Antibody substitutions against glycine cleavage system H protein

A lysine that carries the lipoyl cofactor is the most distinctive residue of this site on bacterial glycine cleavage system H protein. The binder is an antibody Fv. All structures and changes in binding described here are predictions, and none has been measured.

Target sequence: MSNVPADLRYAKSHEWLKLEADGTATIGITDYAQSSLGDITYVQLPKVGAALKAGETFGVVESVKAASDLYAPAGGTVVAVNAELDSAPDAVNRAPYAEGWMLKLKLANPADANALLNAADYGKLLG

Starting design: VH: EVQLVQSGAEVKKPGASVKVSCKASGFTLTAPTVHWVRQRPGQGLEWIGWIITDNGRTMFDPKFQGKARITVDASISTAYLELSRLRSDDTAVYYCSRNSGDYWGQGTLVTVSS VL: AVVMTQTPLSLPVTLGQPASISCKSSQSYSPLNPEIEFNWFQQRPGQSPKRLIYLADDRDSGVPDRFSGSGSGTDFTLKISRVEAEDLGVYYCWQKVGGLPTFGQGTKLEIK

Co-folded model of the target and the binder:
């Protein structure tokens, strides 16, 4: 059973979102997703300043098995990316909710996070 | 305004090569992947390959492996498709697209005839 | 290799009426498998393709709500609740498995 932190929000495509008090959000992929993908060898992330719509592909994760698109769980402007993933993409495997974070958004509408799955509903999705 | 603008139509003889460009306009070519797709006259869409824009890694449909080459020049926000050893059945419109198809270029007609 | 089979290949319609397009895939889709993606594309006459639906049932930005996608496993459906003249064209299902995309053969939506 994969780890599903209770305080995060989740997309069906397996991205997690942590909403911060200032209306910014941190985004990555879940423990289930990294385990399913296997060893991650590369992560391409957007540039700081990029505008994203909800559902837009924001990046790609490459594993030994495949390359998979990463989908924005909410719309906003990229304010930070995890530059450590350039040299250590396996941080996504080791710590998907910590050092494996991918980007930070300034959300266009912070209330949009409420449309995402909570941990209980995401856990039900995983079965 | 976001656009993918492709190079103009080409006429080639069998055995020649062609290089089609796809330039991002209205944004930098920071899309994670660029895909190339072929549409032969009166037929459906056929995926050719993709490139991860940051690291240059590619994947191709097996029938294009060794025939197609995809590259990116990030300094001018442009991706390229090169096809070698052209045959008459390579006559088609060639499209670029961003990611899993959220934006598409206008297409480039490549005509291969003797 | 994944095989995508669309039915029908030609779909005559009356404007204002519903339309339904079926796609069967040789590879089962599951939202639990992040390596598998399923999309629908529209190509109007003389135009480039346009994505309508991603992840089987999510509408792209700007796509009218008369379009809906559904399905699971191997069977997928694109529905148009009320066909308009701008909807005429060819529709393709599309699946990516392990980074390798495959298109269906297309369904031509045309006036009856």
């Amino acid at each position: 059973m994969s780890n599903v932190p209770a305080d995060l929000r989740y997309a069906k495509s397996h991205e997690w979102l942590k909403l911060e008090a200032d209306g910014t959000a941190t985004i990555g992929i879940t423990d289930y997703a990294q385990s399913s993908l296997g060893d991650i060898t590369y992560v391409q992330l957007p540039k700081v300043g990029a505008a994203l719509k909800a559902g837009e592909t924001f990046g790609v994760v490459e594993s030994v098995k495949a390359a998979s698109d990463l989908y924005a769980p909410a719309g906003g402007t990229v304010v930070a990316v995890n530059a450590e993933l350039d040299s250590a993409p396996d941080a996504v495997n080791r710590a998907p909710y910590a050092e494996g974070w991918m980007l930070k958004l300034k959300l266009a509408n912070p209330a949009d996070a409420n449309a995402l799955l909570n941990a209980a509903d995401y856990g039900k999705l995983l079965g | 305004e976001v656009q993918l603008v492709q190079s103009g139509a080409e006429v080639k003889k069998p055995g020649a090569s062609v290089k089609v460009s796809c330039k991002a306009s209205g944004f930098t070519l920071t899309a994670p992947t660029v895909h190339w797709v072929r549409q032969r006259p009166g037929q459906g869409l056929e995926w050719i390959g993709w490139i991860i824009t940051d690291n240059g890694r590619t994947m191709f449909d097996p029938k294009f492996q060794g025939k197609a080459r995809i590259t990116v020049d990030a300094s001018i926000s442009t991706a390229y498709l090169e096809l070698s050893r052209l045959r008459s059945d390579d006559t088609a419109v060639y499209y670029c697209s961003r990611n899993s198809g959220d934006y598409w270029g206008q297409g480039t007609l490549v005509t291969v005839s003797s | 290799a994944v095989v995508m089979t669309q039915t029908p290949l030609s779909l005559p319609v009356t404007l204002g009426q519903p339309a339904s397009i079926s796609c069967k895939s040789s590879q089962s889709y599951s939202p639990l498998n992040p390596e598998i993606e399923f999309n629908w594309f529209q190509q109007r006459p003389g135009q480039s393709p346009k994505r309508l639906i991603y992840l089987a049932d999510d509408r792209d930005s700007g796509v009218p709500d008369r379009f809906s996608g559904s399905g699971s496993g191997t069977d997928f459906t694109l529905k148009i609740s009320r066909v308009e003249a701008e909807d005429l064209g060819v529709y393709y299902c599309w699946q990516k498995v392990g980074g390798l995309p495959t298109f269906g053969q297309g369904t031509k939506l045309e006036i009856k």

Binder residues are marked HC (heavy chain) or LC (light chain), and unmarked residues belong to the target. Numbering is sequential along each chain. Each step modifies the parent, the best design so far.

Step 1. HC N55, in CDR-H2, rests against Y42 and hydrogen-bonds to E62. What does HC N55->E do?

Result: Predicted binding is essentially unchanged, and the parent stays. The glutamate still meets Y42 but puts a negative charge near E62, apparently at little cost.

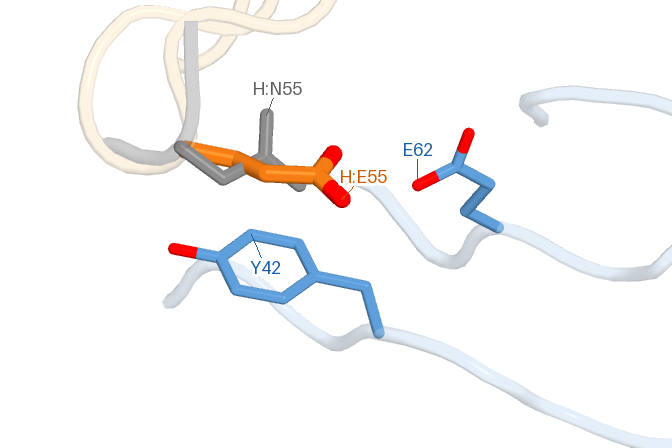
HC N55->E beside Y42 and E62, with the old side chain gray, the new one orange and target residues blue. Throughout, dashed lines are the polar contacts of just the one model drawn; only those that persist from model to model count as bonds in the text.

Step 2. HC P32, in CDR-H1, lies against the strand residues G59 and V60. How does HC P32->L fare?

Result: It is predicted to weaken binding and is dropped. The leucine makes a backbone hydrogen bond to Q44 but leaves G59 and V60, and neighboring HC A31 moves against the target. Proline's compact ring probably holds the loop in a better shape.

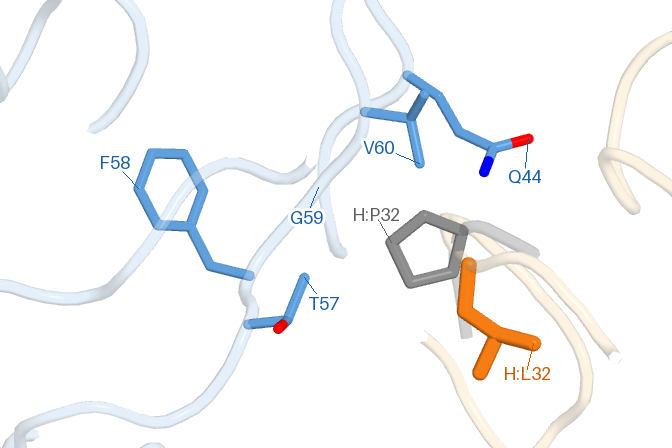
HC P32->L with Q44, G59 and V60.

Step 3. HC aside, what about LC S61->A, at a CDR-L2 position with no stable target contact?

Result: The predicted effect is neutral, so the serine stays. Alanine does not engage the target either.

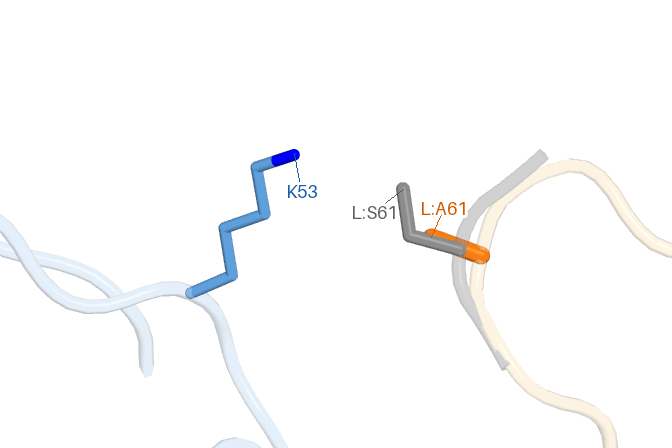
LC S61->A with K53.

Step 4. HC I52, in CDR-H2, sits against V60 and E62. What follows from HC I52->S?

Result: The variant is predicted to bind much more weakly and is discarded. Serine only grazes Q44, and HC W50 loses contact with A67. A small polar group probably cannot replace the hydrocarbon covering these strands.

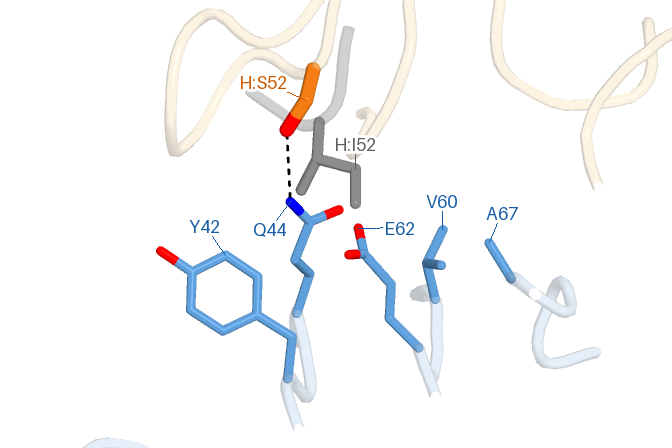
HC I52->S with Q44, V60, E62 and A67.

Step 5. LC L32, in CDR-L1, touches L125 and L126 and makes a backbone hydrogen bond to Y32. What is the effect of LC L32->Q?

Result: It is predicted to boost binding, and this design becomes the parent. Glutamine keeps the hydrogen bond and leans on the helix residue Y32 instead of the leucines. A polar tip may suit a partly exposed spot, though the contacts do not settle the reason.

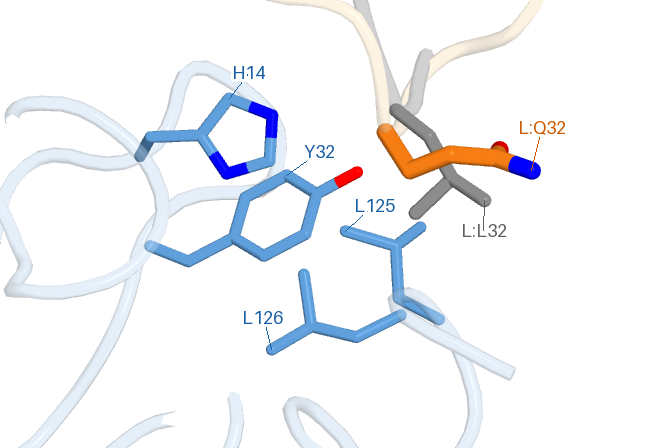
LC L32->Q with Y32, L125 and L126.

Step 6. HC P32 covers G59 and V60, and LC Q32 meets Y32. In CDR-H3, HC N99 touches T57 and HC S100 hydrogen-bonds to D69. How does HC P32->N/HC N99->A/HC S100->I/LC Q32->I compare?

Result: The predicted effect is strongly negative, and the parent stands. HC N32 trades its packing for hydrogen bonds to Q44 and T57, while HC I100 loses D69. HC A99 still touches T57, and LC I32 meets Y32 and L126. The lost proline and hydroxyl are plausible causes, but neither is isolated.

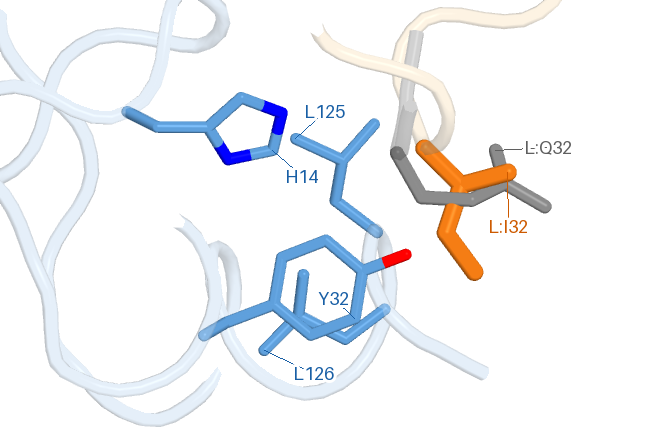
LC Q32->I with Y32, L125 and L126.

Step 7. HC N99 rests on the loop residue T57. What does HC N99->S do alone?

Result: It is predicted to diminish binding sharply and is not kept. Serine still touches T57, and HC R98 and HC D102 gain hydrogen bonds to that residue's backbone. The contacts do not explain the loss, but asparagine may support the shape of CDR-H3 in a way shorter residues cannot.

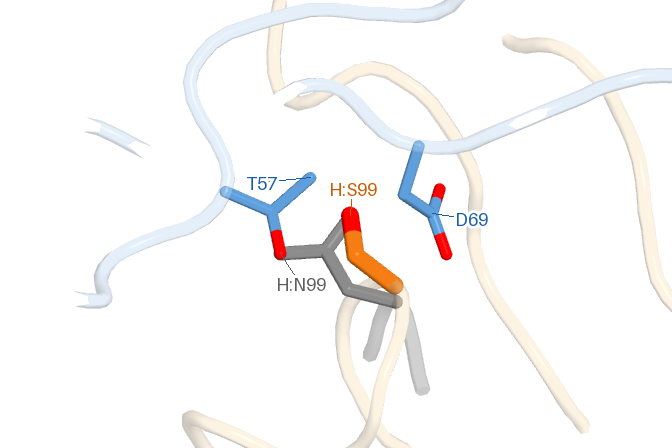
HC N99->S with T57 and D69.

Step 8. HC T33, in CDR-H1, only brushes D69. What happens with HC T33->V?

Result: This design is predicted to bind far more weakly, so threonine stays. Valine gains contact with V60, which does not account for the outcome. Since the two side chains are similar in shape, the hydroxyl may be what matters.

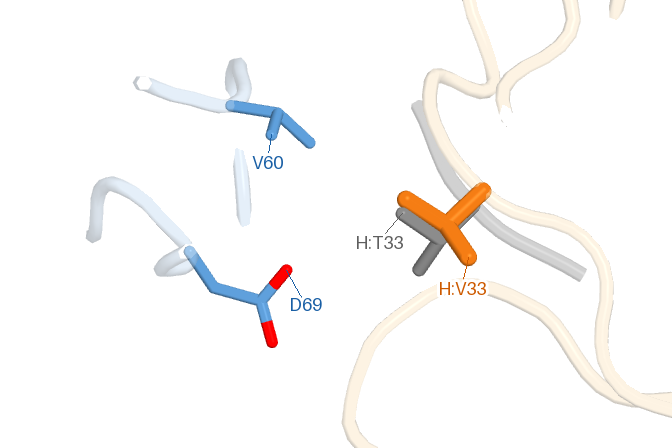
HC T33->V with V60 and D69.

Step 9. The framework residue LC Y54 lies against G55 and Y71. How does LC Y54->H fare?

Result: The substitution is predicted to weaken binding greatly and is rejected. Histidine hardly reaches either residue, suggesting that the larger ring is needed to cover this patch.

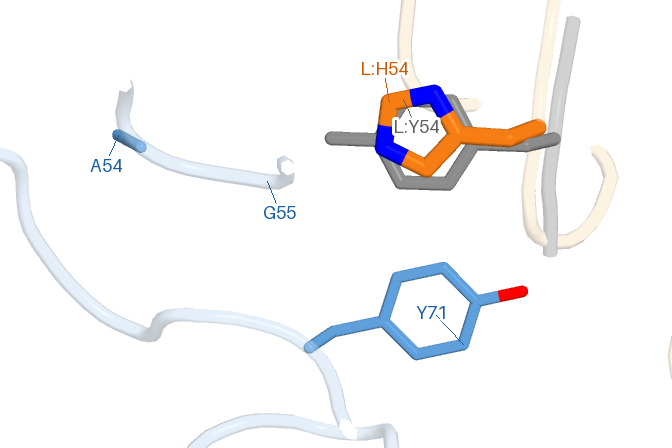
LC Y54->H with G55 and Y71.

Step 10. LC G99, in CDR-L3, makes only glancing contact with A67. What comes of LC G99->I?

Result: The variant is predicted to bind more tightly and becomes the parent. Isoleucine settles against A66, probably filling space that glycine leaves open beside this small nonpolar residue. Hydrogen bonds also rearrange: LC E37 and LC K96 gain the backbones of D69 and A67, LC Q32 takes over H14 from LC P31, and HC N55 releases E62.

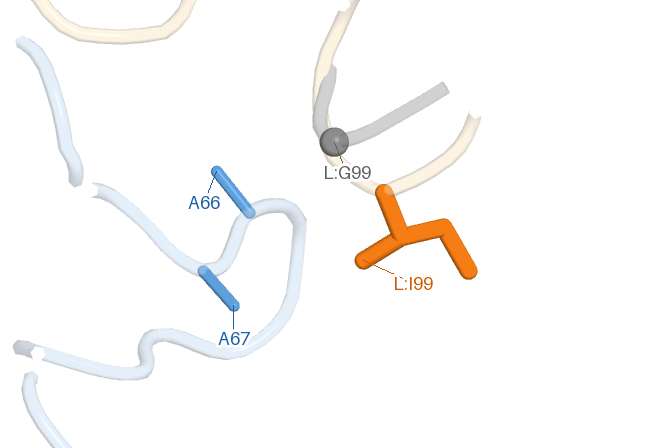
LC G99->I with A66 and A67.

Step 11. HC P32 covers G59 and V60, LC Q32 meets H14 and L125, and LC D57 and LC D58 in CDR-L2 form salt bridges with K12. What does HC P32->W/LC Q32->F/LC D57->L/LC D58->N do?

Result: It is predicted to diminish binding greatly, and the parent is retained. LC F32 keeps the glutamine's contacts, but tryptophan leaves G59 and V60, and the salt bridges vanish. Lost charge pairing and a disturbed CDR-H1 could both contribute.

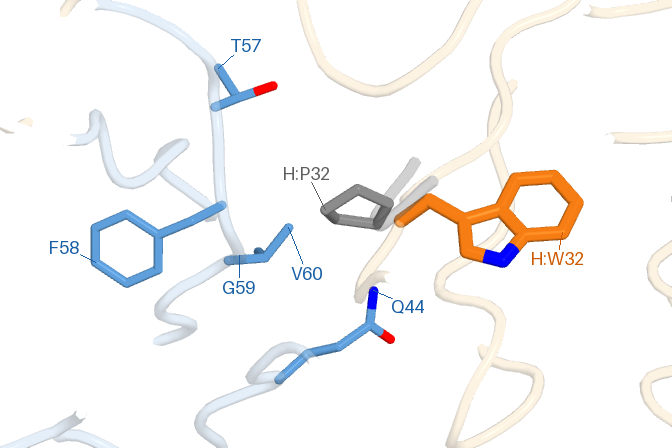
HC P32->W with Q44, G59 and V60.

Step 12. LC Q32 meets H14 and L125, LC E35 lies along K65 and A66, LC D58 pairs with K12, and LC I99 touches A66. What is the effect of LC Q32->L/LC E35->D/LC D58->L/LC I99->G?

Result: The predicted effect is large and negative, so none is kept. LC L32 returns to Y32 and L126, and LC D35 keeps a salt bridge to K65 but loses the packing. LC L58 abandons K12, and LC G99 scarcely reaches A66. Undoing the gains of steps 5 and 10 probably explains part of the loss.

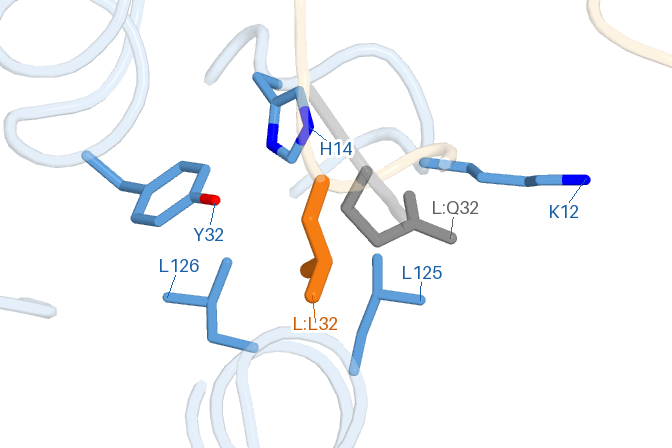
LC Q32->L with H14, Y32, L125 and L126.

Step 13. HC L29 in CDR-H1 touches A50, and HC D54 in CDR-H2 hydrogen-bonds to Y42 and Q44. HC D102 in CDR-H3 has no lasting contact, while LC G98 in CDR-L3 shares a backbone hydrogen bond with A67. How does HC L29->F/HC D54->G/HC D102->E/LC G98->E fare?

Result: The combination is predicted to strengthen binding and becomes the parent. Phenylalanine nestles among P46, A50, L52, E56 and F58, and HC G54 keeps the backbone bond to Q44. HC E102 hydrogen-bonds to T57 despite the nearby negative charge of E56, and LC E98 touches A66. Filling a largely hydrophobic patch is an attractive explanation, but no substitution can be credited alone.

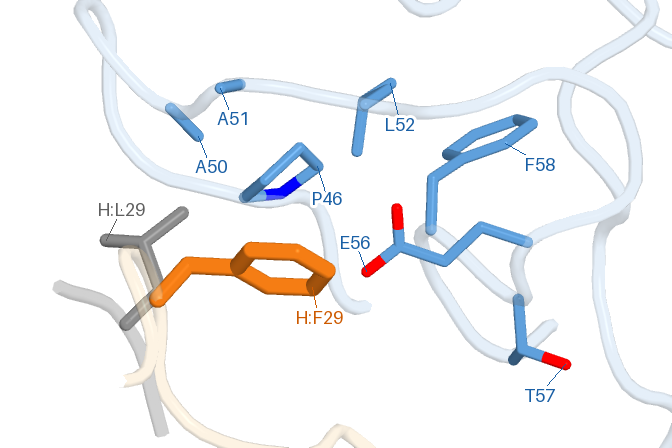
HC L29->F with P46, A50, L52, E56 and F58.

Step 14. HC T28 hydrogen-bonds to the A51 backbone, and HC R57 forms a salt bridge with E62. LC L55 lies against K12, S13 and Y71, and LC D58 pairs with K12. What follows from HC T28->I/HC R57->Q/LC L55->W/LC D58->N?

Result: The design is predicted to bind much more weakly and is set aside. HC I28 loses A51, and HC Q57 offers E62 only a hydrogen bond. Tryptophan moves from K12 toward H14, while LC N58 merely skims K12. The lost charge pairs likely contribute, although their share is unknown.

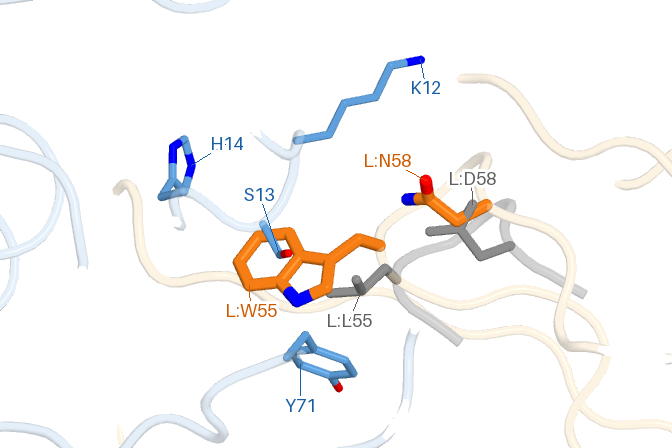
LC L55->W/LC D58->N with K12, S13, H14 and Y71.

Step 15. HC F29 fills the patch around F58, HC G54 bonds to Q44, and LC Q32 meets H14 and L125. LC P34 sits against H14, A33, S36 and L37, with a backbone hydrogen bond to S68. What does HC F29->N/HC G54->N/LC Q32->L/LC P34->F do?

Result: The predicted effect is negative, and the parent stays. HC N29 gives up most of the packing for hydrogen bonds to A51 and E56, while HC N54 adds contact with Q44. LC L32 loses its partners, and LC F34 loses the S68 bond. The added polar contacts apparently do not make up for these losses.

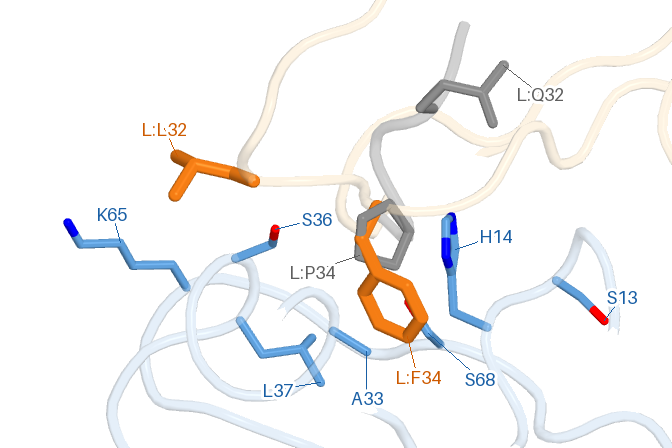
LC P34->F/LC Q32->L with H14, A33, S36, L37 and S68.

Step 16. HC T30, in CDR-H1, lightly touches Q44. What happens with HC T30->F?

Result: Predicted binding stays about level, and threonine is retained. The ring finds no stable partner, probably because it faces away from the target.

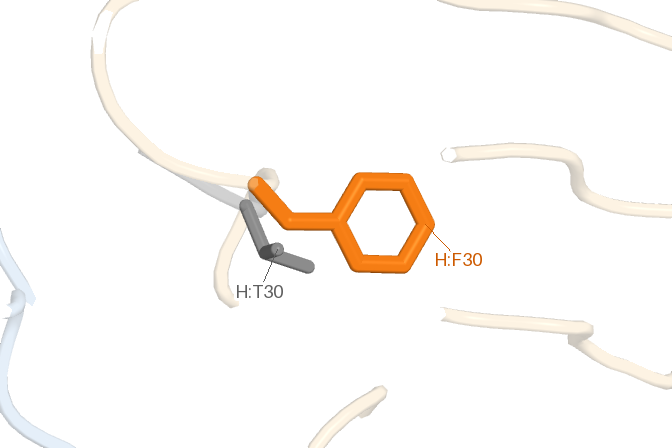
HC T30->F, with no target residue close enough to be drawn.

The best design comes from step 13 and carries HC L29->F/HC D54->G/HC D102->E/LC L32->Q/LC G98->E/LC G99->I. It is predicted to bind far more tightly than the start, and its interface is modelled with confidence.

Final design: VH: EVQLVQSGAEVKKPGASVKVSCKASGFTFTAPTVHWVRQRPGQGLEWIGWIITGNGRTMFDPKFQGKARITVDASISTAYLELSRLRSDDTAVYYCSRNSGEYWGQGTLVTVSS VL: AVVMTQTPLSLPVTLGQPASISCKSSQSYSPQNPEIEFNWFQQRPGQSPKRLIYLADDRDSGVPDRFSGSGSGTDFTLKISRVEAEDLGVYYCWQKVEILPTFGQGTKLEIK

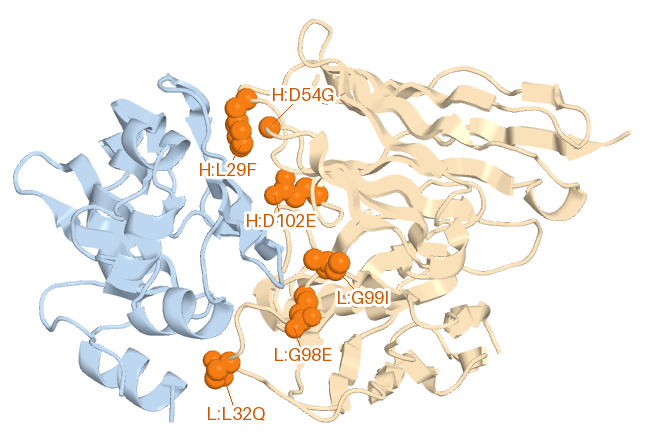
The final complex, with the target pale blue, the binder pale orange and side chains that differ from the start as orange spheres.

The predictions favor fitted nonpolar side chains on the target's strands and loops: proline at HC 32 over G59 and V60, isoleucine at HC 52 near Y42 and E62, tyrosine at LC 54 on Y71, and isoleucine at LC 99 on A66. They also favor the polar residues LC Q32, HC T33 and HC N99, for less evident reasons.

Support for phenylalanine at HC 29, acids facing K12 and arginine at HC 57 facing E62 comes only from combined substitutions. The predictions argue against shrinking HC I52, HC N99 or LC Y54, replacing HC P32, or removing the hydroxyl of HC T33. The substitutions tried at HC 30, HC 55 and LC 61 make little predicted difference.